Edits to a minibinder against an anti-sigma factor antagonist

Target, an anti-sigma factor antagonist from Rhodospirillales: MDFTVSDVHDLTEIRLSGRMTFTDHNAFRSVIAAMDRPAGHRVVFDLSDLEFVDSTGLGVFFIAHDTARRKDLRLAMQGVRDQVHRVFRAANLHGIIAVSA

Starting binder: GPKLTAELEGDQVTFTDEAGKRKTKPFSSYPEEIQYIIKLAVSRKLELEYLGEDDDGNIYFNILFPDANQ

Predicted structure:
């Protein structure tokens, strides 16, 4: 799994690509650390290149939700497709994290 | 990996395998991402699949979603 971070004004985009599994656990803290932004900032996960997620990868998004609540951030995700979409729907993640177009 | 069911009471999580063997561990001992997965599996009565451990001894699981695995 790879990720990139881009910042434009009050928007931080975190783009994830590849496969997000328990073998990537060392990188997960860096992904969450990229959310370290002032209150009121928008954080968008761009998942359009994310091909696969296991339950450990799913757990990272629950942490991201909790992090955004604690830091008063506006969290959203976009580009959720295929297997990732099926897992996120099964876990009802779309019910707690906003989806942007 | 082996299939498990989980029960959570206080800070004790108990896993039961298919043979009925039980093992109890402190819930707070799991990585935060795994704690969320355990809570989800317990609340929705879903099975877990053991995936392995990292070098620090942290244990990882996958939730078995019936409709996502067809």
């Amino acid at each position: 799994m790879d990720f990139t971070v881009s910042d434009v004004h009050d928007l931080t985009e975190i783009r994830l690509s590849g496969r997000m599994t328990f073998t990537d656990h060392n990188a997960f803290r860096s992904v969450i650390a990229a959310m370290d932004r002032p209150a009121g900032h928008r954080v968008v996960f761009d998942l359009s290149d994310l091909e696969f997620v296991d339950s450990t990868g799913l757990g990272v998004f629950f942490i991201a939700h909790d992090t955004a609540r604690r830091k008063d951030l506006r969290l959203a995700m976009q580009g959720v497709r295929d297997q990732v979409h099926r897992v996120f729907r099964a876990a009802n993640l779309h019910g707690i994290i906003a989806v942007s177009a | 990996g082996p299939k498990l069911t989980a029960e959570l009471e206080g800070d004790q999580v108990t896993f039961t395998d298919e043979a009925g063997k039980r093992k109890t561990k402190p819930f707070s001992s799991y990585p935060e991402e795994i704690q969320y997965i355990i809570k989800l599996a317990v609340s929705r009565k879903l099975e877990l699949e053991y995936l392995g451990e990292d070098d620090d001894g942290n244990i990882y699981f996958n939730i078995l979603f019936p409709d996502a695995n067809q």

All structures and binding outcomes here are predictions from modelled interfaces, not measurements.

Round 1. Methionine in place of Leu4, with alanine in place of Ile37, is predicted to help binding. Strand position 4 makes no lasting target contact with either residue. In the binder's helix, the smaller Ala37 keeps target Ser55 but gives up Leu58 and Gly59, while binder Glu33 gains target Val60, suggesting that the helix settles differently. Both edits enter the current lead.

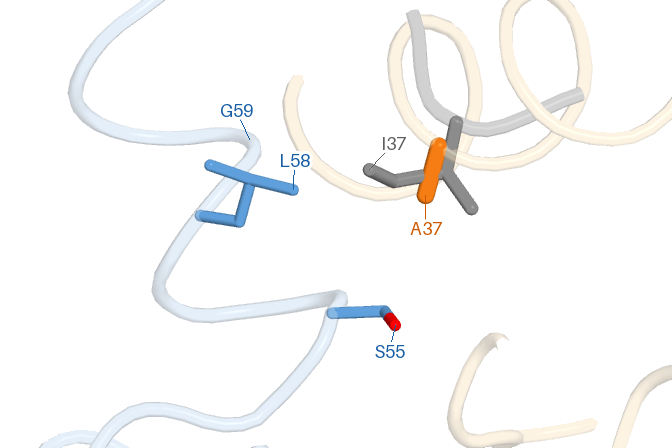
Alanine (new, orange) in place of Ile37 (old, gray), with target Ser55, Leu58 and Gly59 (blue). Here and below, any dashes link polar atoms that lie close in one sampled model; the text follows the consensus of the predictions, so the two can differ.

Round 2. Tryptophan in place of Tyr60, with asparagine in place of Phe61, produces much weaker predicted binding. On this strand, Trp60 reaches beyond target Phe22 to His25 and Thr56, and the Asn61 backbone hydrogen-bonds to target Ser55. Lost helix packing against target Val60 and Asp66 may outweigh these gains.

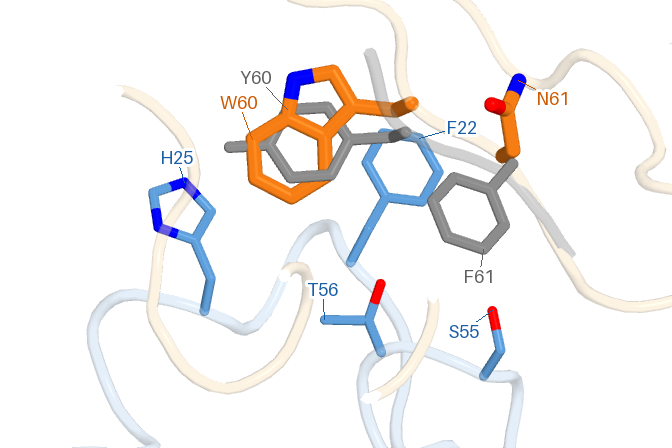
Tryptophan and asparagine in place of Tyr60 and Phe61, with target Phe22, His25, Ser55 and Thr56.

Round 3. Leucine in place of Tyr36 registers as a large predicted affinity loss. Leucine still meets target Phe62 and Ile63 from the helix but cannot make tyrosine's hydrogen bond to Asp66. That target carboxylate now lies near binder Glu32, a probable repulsion.

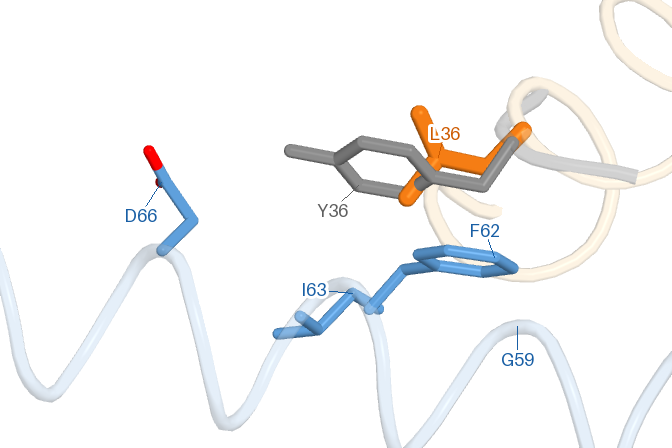
Leucine in place of Tyr36, with target Phe62, Ile63 and Asp66.

Round 4. With tryptophan in place of Leu40 and tyrosine in place of Asn62, modelled engagement wanes sharply. In the current lead, helix residue Leu40 grazes target Leu58, Phe62 and Ala91, and strand residue Asn62 hydrogen-bonds to target Ser55. The variant cannot be placed reliably, so its contacts offer no explanation.

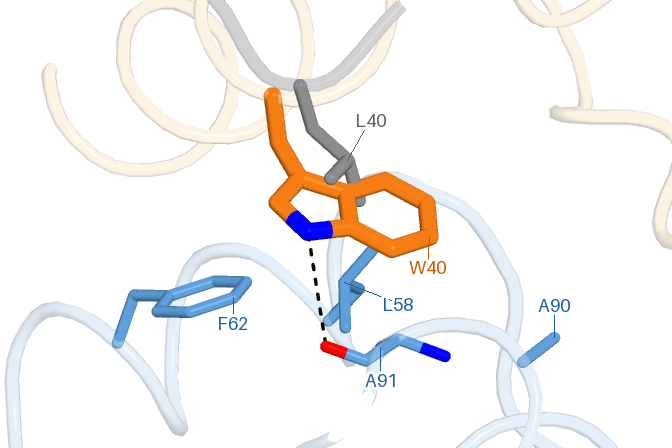
Tryptophan in place of Leu40, with target Leu58, Phe62 and Ala91.

Round 5. The predicted outcome of tyrosine in place of Glu33, with lysine in place of Tyr36, is a large loss. Tyr33 adds target His25 and Ile63, and Lys36 forms a salt bridge with target Asp66. However, binder Glu32 nears that acid and binder Leu51 leaves target Phe22. Neither edit can be blamed alone.

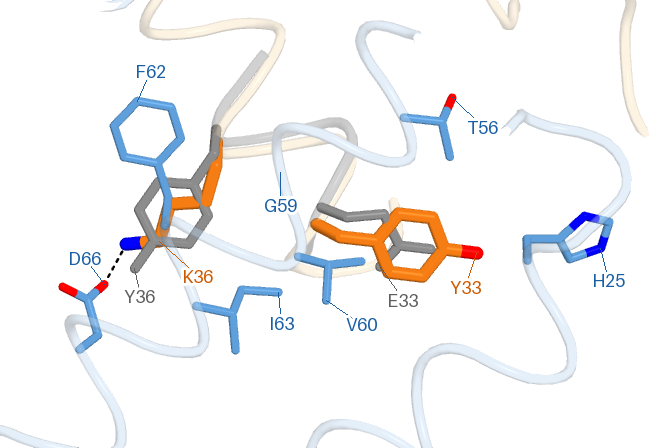
Tyrosine and lysine in place of Glu33 and Tyr36, with target His25, Ile63 and Asp66.

Round 6. Serine in place of Glu33, with glutamine in place of Ile63, greatly loosens the modelled grip. The short serine loses target Phe28 and Val60. Binder Gln63 adds a hydrogen bond to target Ser55 while binder Asn62 loses one, so the rearranged strand may not repay the lost packing.

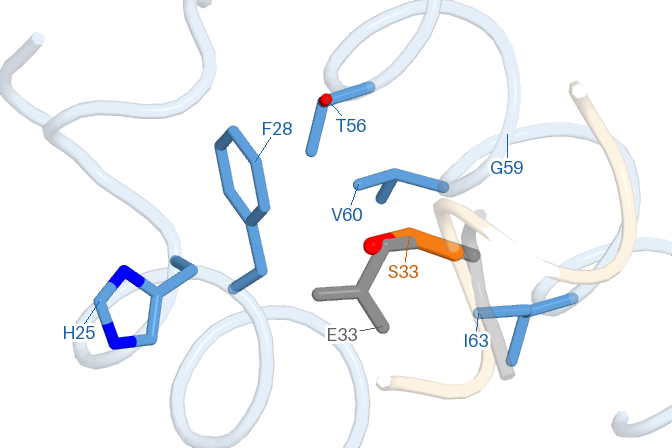
Serine in place of Glu33, with target Phe28, Thr56, Gly59 and Val60.

Round 7. Tyrosine in place of Leu51, with leucine in place of Phe61, is predicted to hurt binding badly. Of the original strand residues, Leu51 rests against target Phe22 and Phe61 skims target Ser55 and Thr56. No dependable complex emerges, leaving the cause unresolved.

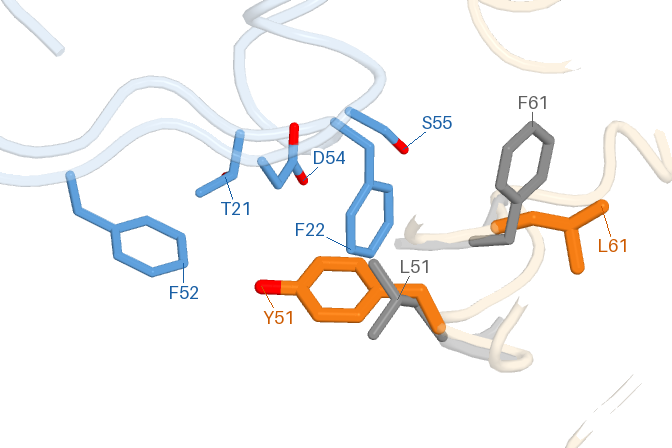
Tyrosine and leucine in place of Leu51 and Phe61, with target Phe22 and Ser55.

Round 8. Phenylalanine in place of both Tyr36 and Leu40 produces much weaker computed binding. Phe40 sits against target Phe62 and Ala91, but Phe36 lacks the hydroxyl that bonded to target Asp66, which binder Glu32 again approaches. As in round 3, losing that polar partner is a plausible cost.

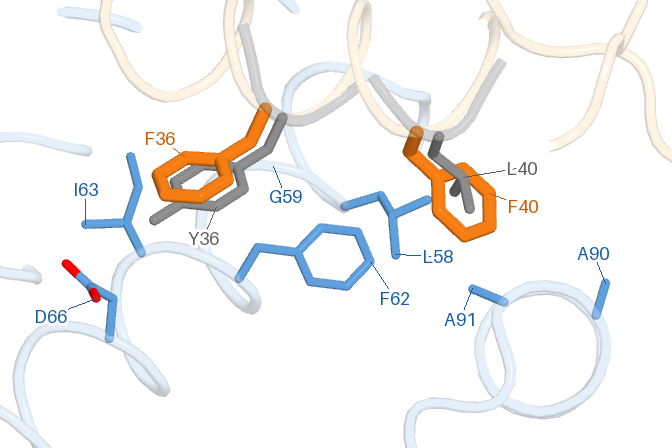
Phenylalanine in place of Tyr36 and Leu40, with target Phe62, Asp66 and Ala91.

Round 9. Serine in place of Ala37, with tyrosine in place of Phe65, registers as a large predicted affinity loss. Ser37 hydrogen-bonds to the backbone of target Ser55. Loop residue Tyr65 keeps target Ala90 and Ala91 but loses Leu58, perhaps because a hydroxyl suits this nonpolar patch poorly.

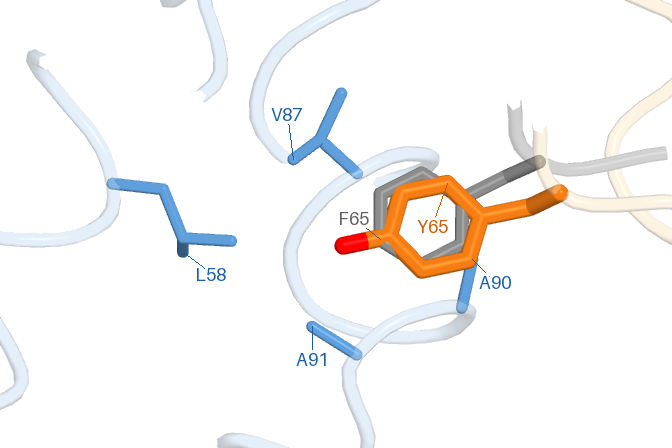
Tyrosine in place of Phe65, with target Leu58, Ala90 and Ala91.

Round 10. With alanine in place of Asp67, modelled engagement falls steeply. Neither residue at this loop position holds a target contact. The helix loses packing against target Val60 and Asp66, but local contacts do not explain why.

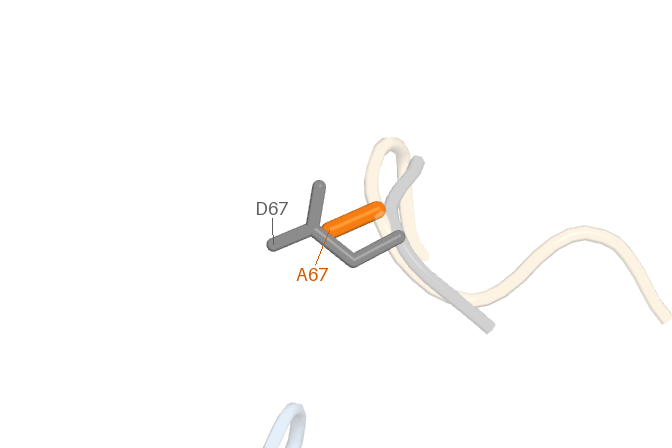
Alanine in place of Asp67, with no target residue near enough to draw.

Round 11. The predicted outcome of serine in place of Ala37 alone is a loss. Its hydrogen bond to target Ser55 returns, while binder Tyr36 loses packing against target Asp66. Burying the serine hydroxyl may cost more than the bond repays. The larger loss in round 9 suggests an added penalty from Tyr65.

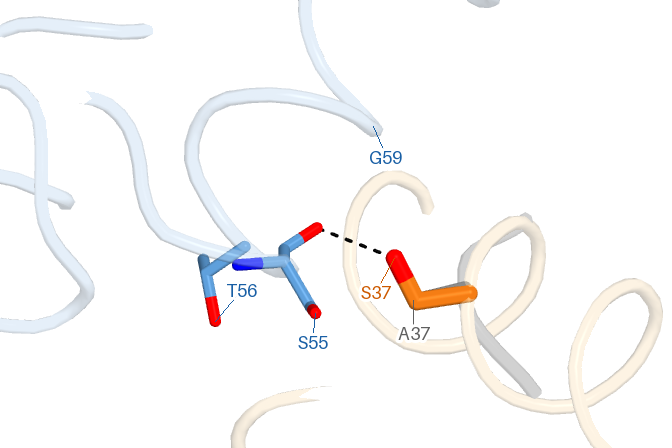
Serine in place of Ala37, with target Ser55, Thr56 and Gly59.

Round 12. Leucine in place of Ile34 improves the modelled grip. Isoleucine only brushes target Thr56, whereas leucine settles against it, probably because its branch lies farther from the helix backbone. The edit joins the current lead.

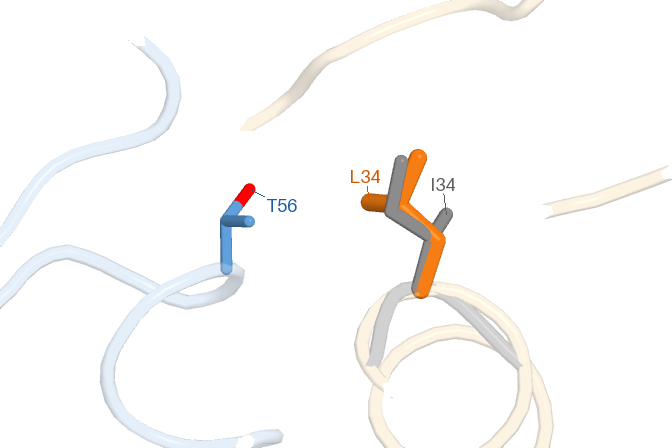
Leucine in place of Ile34, with target Thr56.

Round 13. Lysine in place of Tyr36, with alanine in place of Gly52, is predicted to help binding. Lysine keeps target Phe62 and Ile63, adds Gly59 and trades the hydrogen bond to Asp66 for a salt bridge. Strand residue Ala52 gains target Phe22, which glycine did not hold. Their contributions are not separated, and both join the current lead.

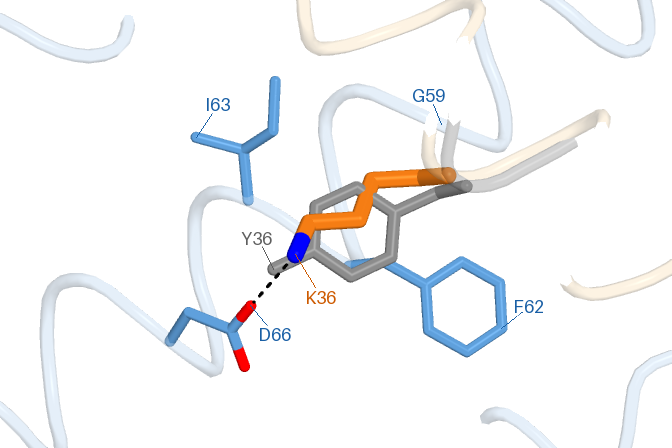
Lysine in place of Tyr36, with target Gly59, Phe62, Ile63 and Asp66.

Round 14. Tryptophan in place of Leu40, with histidine in place of Leu51, produces much weaker predicted binding. Trp40 spreads from target Phe62 to Leu58, Ala90 and Ala91, and His51 hydrogen-bonds to target Asp54. Yet binder Leu34, Lys36 and Asn62 each give up contact, suggesting that added bulk displaces the interface.

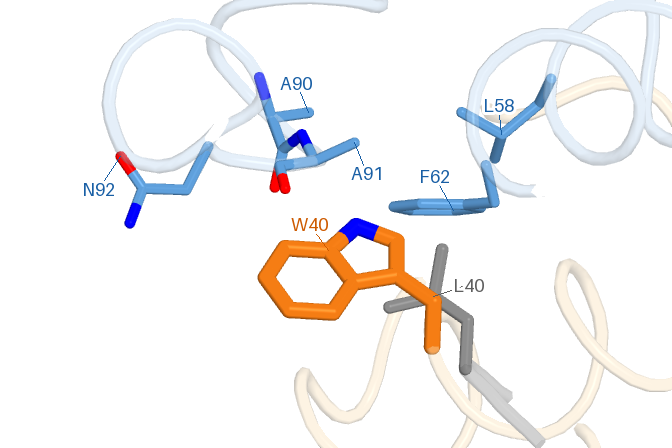
Tryptophan in place of Leu40, with target Leu58, Phe62, Ala90 and Ala91.

Round 15. Isoleucine in place of Leu40, with arginine in place of Leu51, registers as roughly neutral for predicted affinity. The positions keep target Phe62 and Phe22 respectively, arginine's aliphatic stem perhaps standing in for leucine. Neither edit is kept.

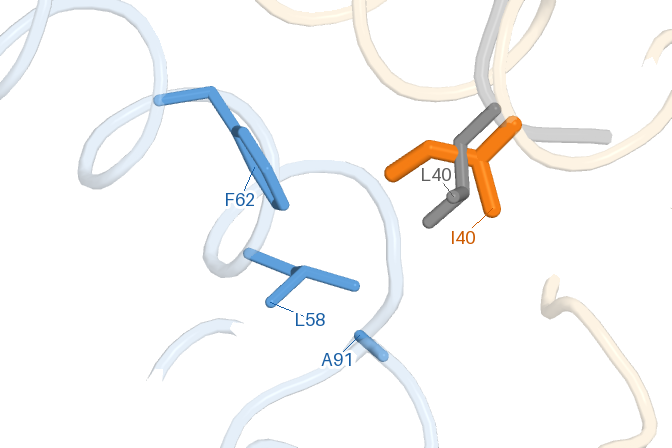
Isoleucine in place of Leu40, with target Leu58, Phe62 and Ala91.

Round 16. With histidine in place of Asn62, modelled engagement wanes sharply. The ring lies against target Phe52 and Asp54, forfeiting the hydrogen bonds to Ser55, and helix contacts thin. The compact amide appears to anchor the interface.

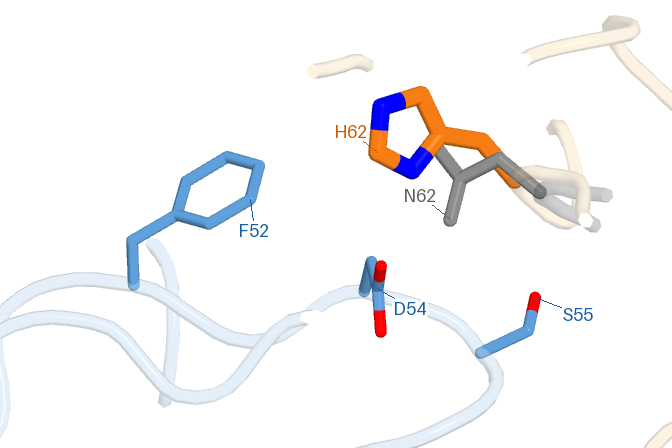
Histidine in place of Asn62, with target Phe52, Asp54 and Ser55.

Round 17. The predicted outcome of isoleucine in place of Glu33, with methionine in place of Arg44, is a large loss. Ile33 exchanges target Val60 for Ile63. Farther along the helix, methionine cannot make arginine's hydrogen bond to the backbone of target Ala90. Either edit may be responsible.

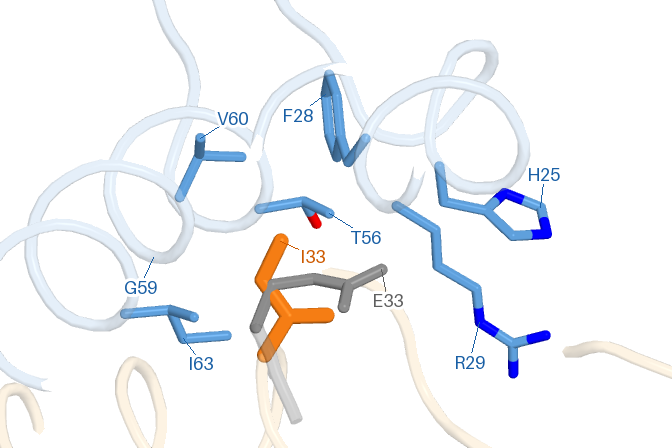
Isoleucine in place of Glu33, with target Phe28, Val60 and Ile63.

Round 18. Aspartate in place of Phe61 greatly loosens the modelled grip. Phenylalanine rests against target Ser55 in the current lead, whereas aspartate scarcely reaches it, and binder Glu32 nears target Asp66. Replacing a hydrophobic ring with a charge may also unsettle the binder's fold.

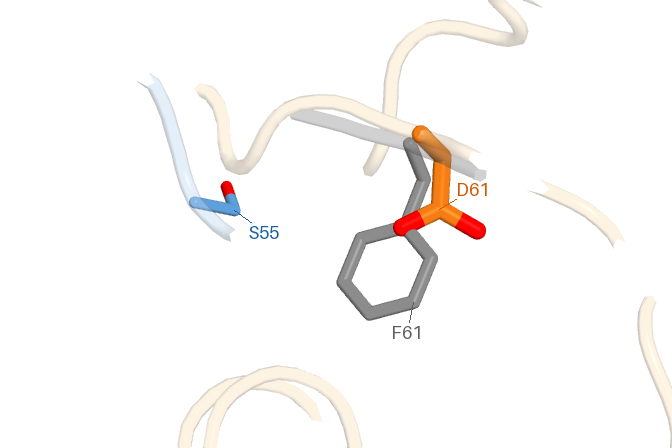
Aspartate in place of Phe61, with target Ser55.

The best design comes from round 13, carries Met4, Leu34, Lys36, Ala37 and Ala52, and is predicted to bind far better than the start, with a confidently modelled interface.

Final binder: GPKMTAELEGDQVTFTDEAGKRKTKPFSSYPEELQKAIKLAVSRKLELEYLAEDDDGNIYFNILFPDANQ

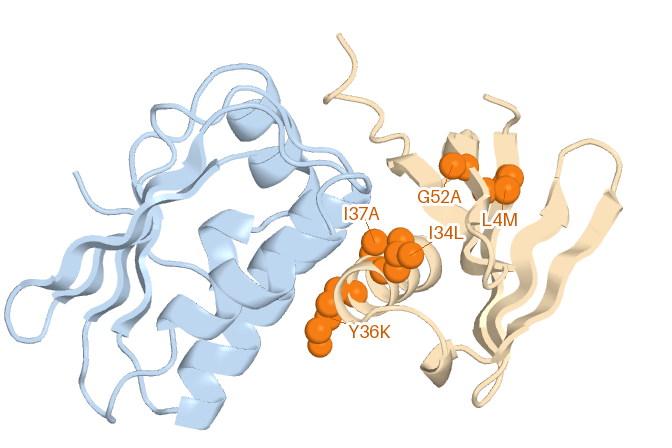
The final complex, with the target pale blue, the binder pale orange and side chains that differ from the start as orange spheres.

The predictions favor a binder helix with Glu33 across target Phe28, Thr56, Gly59 and Val60, and leucine at 34 against Thr56. Position 36 does best with a long side chain that covers target Phe62 and Ile63 and offers Asp66 a positive or hydrogen-bonding tip. Alanine suits 37, a medium aliphatic residue suits 40, and Arg44 bonds to target Ala90. Beyond the helix, the predictions favor binder Asn62 and the backbone at 63 bonding to target Ser55, nonpolar surface at 51, 52 and 60 around target Phe22, and phenylalanine at 61 and 65, the latter against target Leu58, Ala90 and Ala91.

They disfavor a purely nonpolar residue at 36, serine at 37, aspartate at 61, histidine at 62, alanine at 67 and, apparently, an acid near target Asp66. Aromatic residues at 40 and replacements of Glu33 also fare poorly, though they appear only in paired edits. Extra contacts that displace existing ones seldom improve predicted binding.